# Tuning a minibinder against a DUF5301 protein

The target is a DUF5301 domain-containing protein from Bacillota: MKSIVLIQKKTIQELTDQDAIADIATLLKGKKTQQESINNTPFNVSQKIRLEFHSKYGDITFIYLYKKDNQYYIEEPYNGIYQMSEDEYNSITRYLR

The starting design is a 63-residue minibinder: LSPEARRIIRNYYRVPDEALRGVREARAAGGGFPVVELSDEILAASTRAVQELIDLQHALRNQ

The site spans the target's strands and neighboring loops. The binder's first helix lies against target I12, E14, E52 and I60, its long loop runs beside target K10 to Q13, and its second helix crosses target R50 and F62 toward N40 and Y78.

All structures here are modeled, so every effect on binding is a prediction rather than a measurement. Mutations are always in the binder, and each mutant is compared with the working design, the best one so far.

## 1. Q57→N + R61→H

In the second helix, Q57 hydrogen-bonds to the backbone of target I60, while R61 grazes target N79. Predicted affinity decreases sharply.

Neither replacement holds a steady contact, and binder Y12 and Q51 lose their hydrogen bonds to the target. Asparagine may be too short to reach the target backbone, though the two effects cannot be separated.

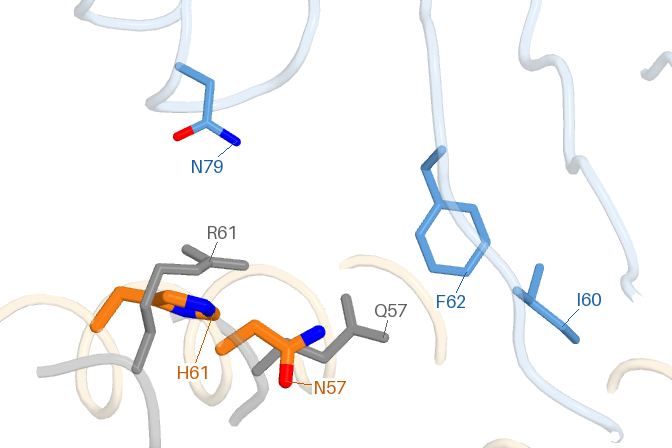
Q57→N + R61→H near target I60, F62 and N79, with old side chains in gray, new ones in orange and target residues in blue. In every panel, a dashed line is a polar contact in that particular model; the text counts only contacts that most of the models share.

## 2. L20→W + I42→Q

L20, in the first helix, rests against target V5, I12 and E14; I42, in the second, has no lasting target contact. The pair is predicted to boost binding, and both mutations enter the working design.

W20 covers target I12, Q13 and E14, while Q42 stays clear of the interface. Binder V36 gains packing against target I12, but losses include binder R24's salt bridge to target E14. Tryptophan's broad ring may explain the gain, although this mutant alone cannot show that.

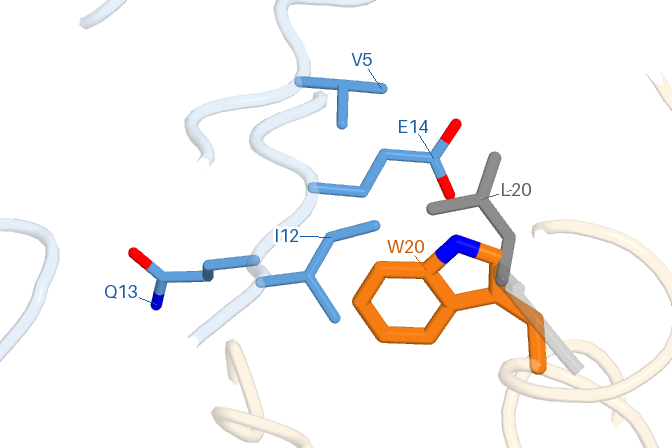
L20→W beside target V5, I12, Q13 and E14.

## 3. R27→E

R27, in the first helix, only brushes target E14 in the working design. Reversing its charge is predicted to diminish binding greatly.

The binder no longer has a reliable modeled placement. A glutamate probably repels target E14, suggesting that charge matters even where contact is light.

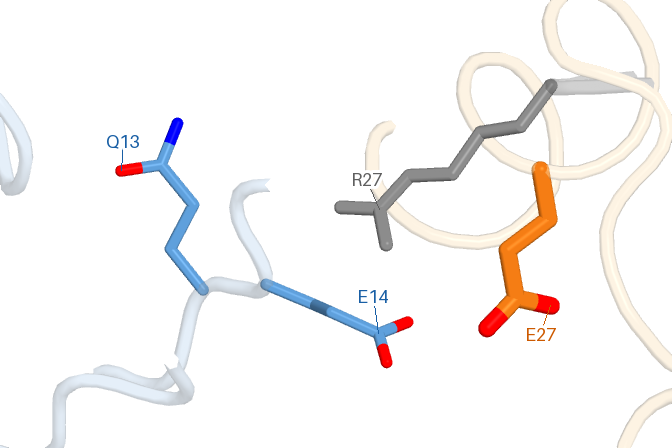
R27→E overlaid on the working design's pose, near target Q13 and E14.

## 4. W20→L

This mutation restores leucine where W20 meets target I12, Q13 and E14, leaving Q42 in place. Predicted affinity decreases, so W20 stays.

L20 touches target V5 and I12, and binder Y13 takes over from Y12 in bonding to target E52. With position 20 isolated, tryptophan is favored in this background, perhaps because it covers more of the strand.

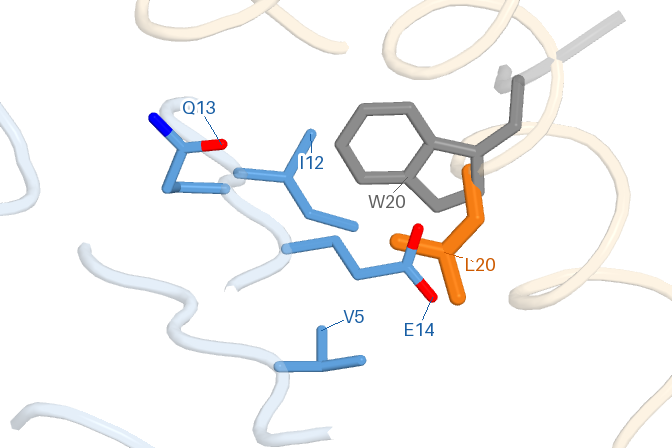
W20→L beside target V5, I12, Q13 and E14.

## 5. V50→Y

V50, midway along the second helix, sits against target R50 and F62. Tyrosine brings a large decrease in predicted affinity.

No dependable bound arrangement emerges. The likely problem is crowding, since a space suited to valine may not take an aromatic ring.

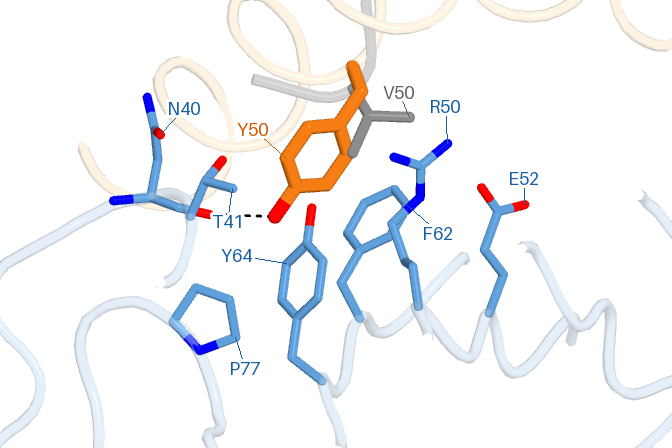
V50→Y among target residues including R50, E52, F62 and Y64.

## 6. L38→F

In the loop, L38 makes a backbone hydrogen bond with target K10 and nestles against target K10 and I12. Phenylalanine is predicted to diminish binding severely.

The binder's position becomes uncertain. Both side chains are hydrophobic, so the rigid ring's size or shape is probably responsible.

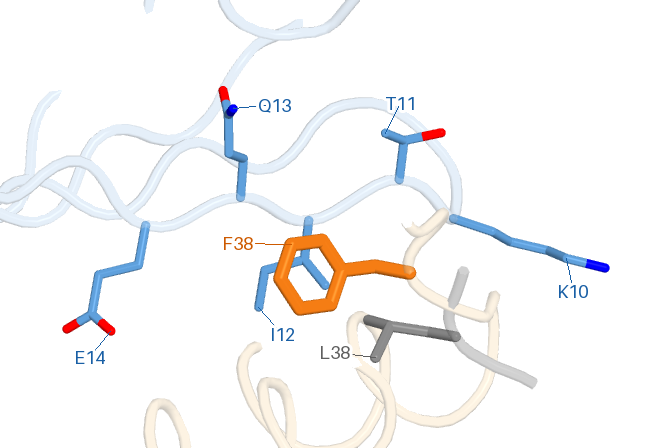
L38→F overlaid on the working design's pose, along target K10 to E14.

## 7. E37→Q

Loop residue E37 leans on target K10. With glutamine, predicted affinity increases, and the mutation joins the working design.

Q37 hydrogen-bonds to target T11. The backbone of binder G32 also bonds to target T16, and binder W20 reaches target V5. Unlike glutamate, glutamine has a side chain that can donate as well as accept hydrogen bonds, which may suit the threonine hydroxyl.

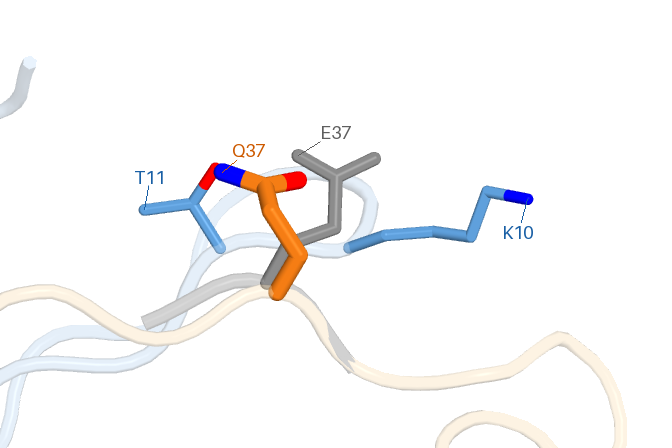
E37→Q beside target K10 and T11.

## 8. Y12→K + T47→Y

Y12, in the first helix, hydrogen-bonds to target E52 and H54 and lies against target I60 and F62. T47, in the second, skims target R50. Together the mutations are predicted to diminish binding greatly.

The modeled complex is too uncertain to assign contacts. Lysine could pair with target E52 but probably cannot replace the ring's packing, and Y47 may add crowding.

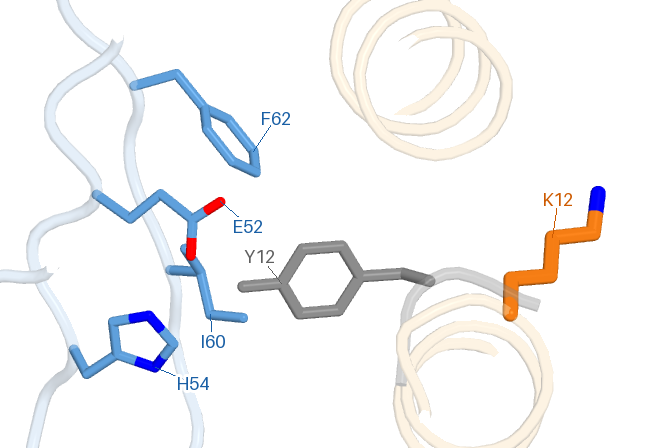
Y12→K near target E52, H54, I60 and F62.

## 9. L38→D + V50→A

L38 supplies nonpolar contact with target K10 and I12, as V50 does with target R50 and F62. Predicted affinity decreases steeply.

The mutant finds no convincing docking position. Aspartate puts a charge beside a hydrophobic surface and alanine likely leaves a gap; either could account for the loss.

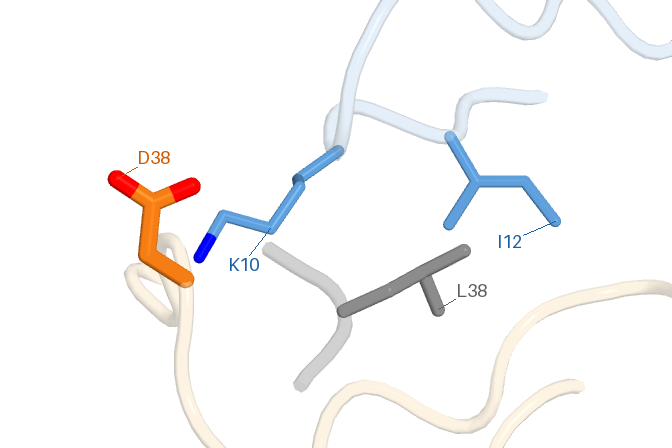
L38→D overlaid on the working design's pose, beside target K10 and I12.

## 10. I54→A + D55→Q

In the second helix, I54 fits among target N40, F62, Y64, P77 and Y78, while D55 hydrogen-bonds to target N40 and Y78. This pair is predicted to diminish binding substantially.

No clear binding mode remains. Alanine probably underfills the aromatic patch, and the longer glutamine may miss aspartate's hydrogen bonds.

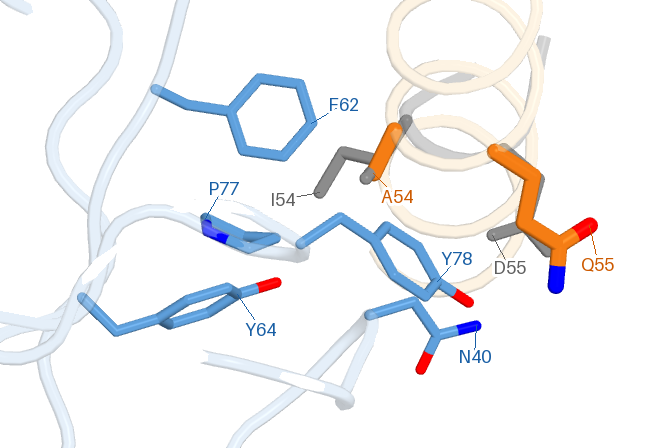
I54→A + D55→Q among target N40, F62, Y64, P77 and Y78.

## 11. P34→I + L38→I

Within the loop, P34 lightly contacts target I12 and Q13, and L38 sits against target K10 and I12. The result is a large decrease in predicted affinity.

The binder cannot be placed reliably. Losing proline may loosen the loop, while isoleucine, which branches closer to the backbone than leucine, may disturb its pairing with the target.

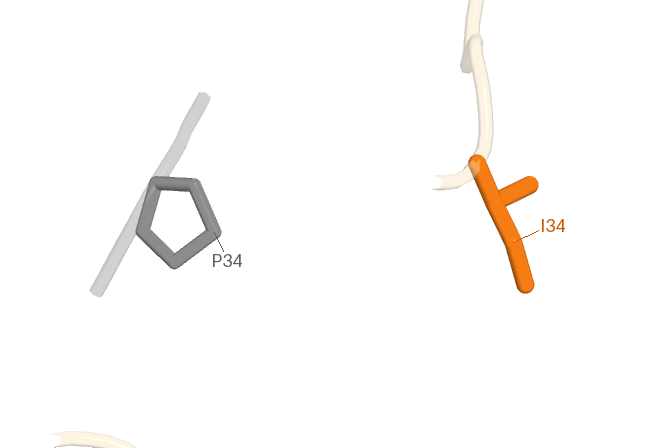
P34→I overlaid on the working design's pose, with no target residue close enough to draw.

## 12. Y12→F + V36→K

Y12 hydrogen-bonds to target E52 and H54. V36, in the loop, meets target I12 through both backbone pairing and packing. Predicted affinity decreases markedly.

The bound orientation is left in doubt. Phenylalanine keeps the ring but lacks the bonding hydroxyl, and lysine brings charge to a nonpolar contact. Either or both could be costly.

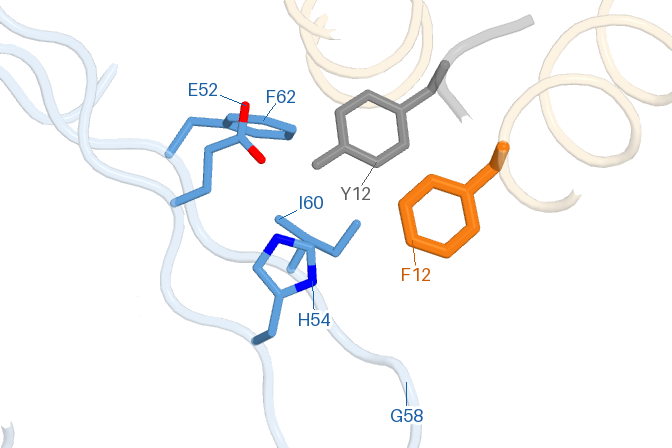
Y12→F overlaid on the working design's pose, near target E52, H54, G58, I60 and F62.

## 13. L43→D + D55→L

Along the second helix, L43 lies against target K9 and K10, and D55 bonds to target N40 and Y78. Swapping them is predicted to diminish binding greatly.

D43 touches only target K10, with no salt bridge, and L55 merely grazes aspartate's former partners. Binder S46 also loses its hydrogen bond to target R50. Lost polar bonds and reduced packing along the lysines may both contribute.

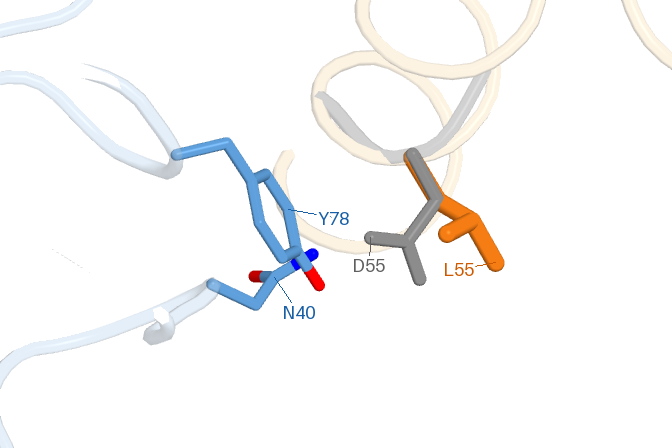
D55→L beside target N40 and Y78.

## 14. F33→Y + D40→P

Loop residue F33 rests on target E14, and D40, early in the second helix, forms a salt bridge with target K10. Predicted affinity decreases sharply.

There is no trustworthy pose to inspect. Proline cannot make the salt bridge and restricts the backbone, which is a plausible cause, but the tyrosine's share is unknown.

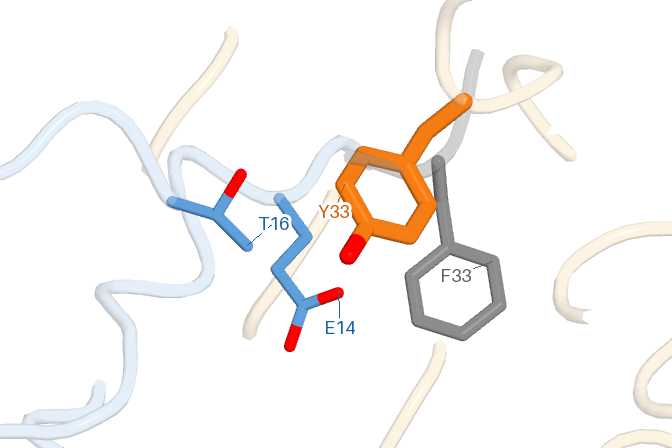
F33→Y overlaid on the working design's pose, near target E14 and T16.

## 15. D55→A + H58→R

D55 hydrogen-bonds to target N40 and Y78, and H58, a helical turn later, leans on that same tyrosine. The mutations are predicted to diminish binding by a wide margin.

R58 still contacts target Y78, whereas A55 only brushes target N40. The missing aspartate bonds are the likelier cause, consistent with mutants 10 and 13, though none changes D55 alone.

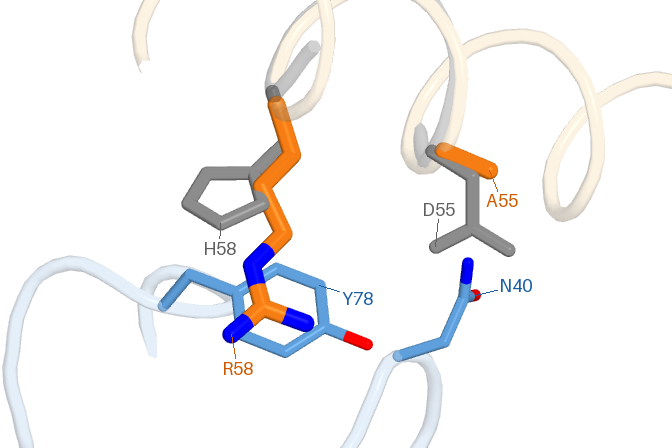
D55→A + H58→R beside target N40 and Y78.

## 16. V36→M + V50→L

These valines sit against target I12 and against target R50 and F62, respectively. With longer hydrophobic side chains, predicted affinity decreases greatly.

The complex has no well-defined arrangement. As in mutant 5, room at binder position 50 may be limited, and methionine could also disrupt the loop's fit.

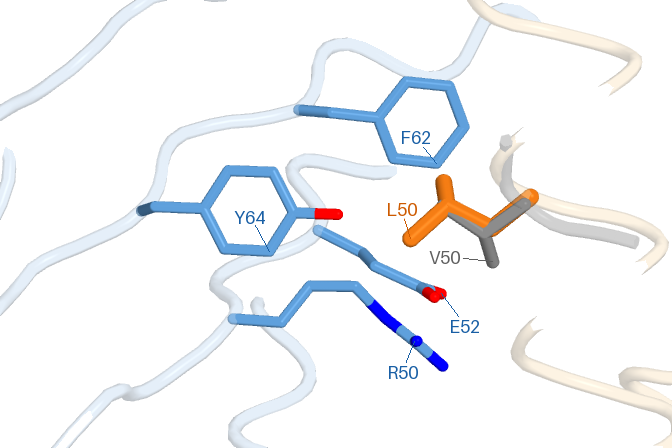
V50→L among target R50, E52, F62 and Y64.

## 17. W20→L + Q51→R

W20 now touches target V5, I12, Q13 and E14. Q51, in the second helix, contacts target N40 and hydrogen-bonds to target T41. The combination is predicted to boost binding and becomes the working design.

R51 keeps glutamine's contacts, and L20 touches target I12 and E14. Binder R24 and R27 regain salt bridges to target E14, and the loop trades a backbone bond to target T16 for one to target Q13.

Because W20→L alone is unfavorable in mutant 4, R51 may drive the gain, though its own contacts do not explain why. Leucine might also behave differently in this background, which includes Q37.

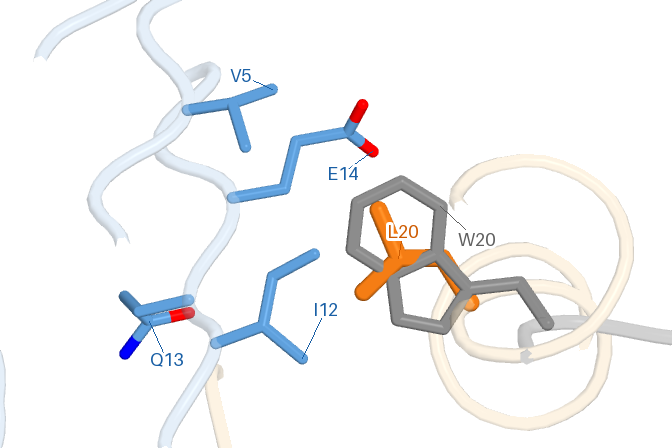
W20→L near target V5, I12, Q13 and E14.

## 18. S46→V

S46, in the second helix, hydrogen-bonds to target R50. Valine is predicted to diminish binding severely, so serine stays.

The binder's placement is again unreliable. Valine lacks the hydroxyl and adds branched bulk, probably a poor match for the arginine's charged tip.

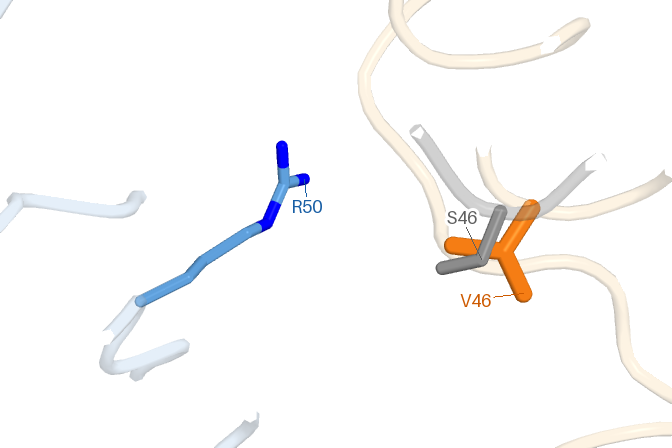
S46→V beside target R50.

## The final design

The best design overall is mutant 17: LSPEARRIIRNYYRVPDEALRGVREARAAGGGFPVVQLSDEQLAASTRAVRELIDLQHALRNQ

It carries E37→Q + I42→Q + Q51→R, with position 20 back at leucine. Its predicted affinity is far higher than the starting design's, and its interface is modeled with confidence. Of these mutations, only E37→Q is tested alone.

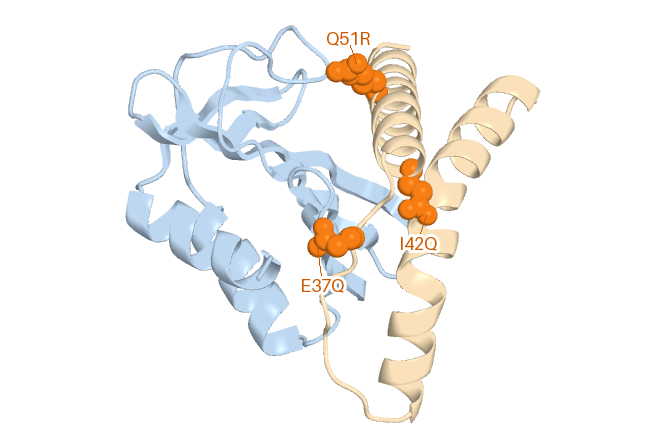
The final complex, with the target in pale blue, the binder in pale orange and side chains that differ from the start as orange spheres.

## What this target wants from a binder

In the first helix, the predictions favor positive charge near target E14, supplied by R24 and R27, and a hydrophobic residue at position 20 over target I12. Y12 offers both a hydroxyl for target E52 and H54 and a ring for target I60 and F62.

In the loop, they favor V36 and L38 pairing backbones with target I12 and K10, with glutamine at 37 bonding to target T11.

In the second helix, they favor small, polar S46 by target R50, compact V50 against target F62, and I54 filling the aromatic patch. The best model also has D40 pairing with target K10, R51 bonding to target T41, D55 to target N40 and Y78, and Q57 to the backbone of target I60.

The clearest things to avoid, each predicted to be very costly alone, are glutamate at binder position 27, phenylalanine at 38, valine at 46 and tyrosine at 50. Evidence at most other positions comes from paired mutations and is less certain, but it favors preserving the polar bonds and closely matching the size of each hydrophobic side chain to its space.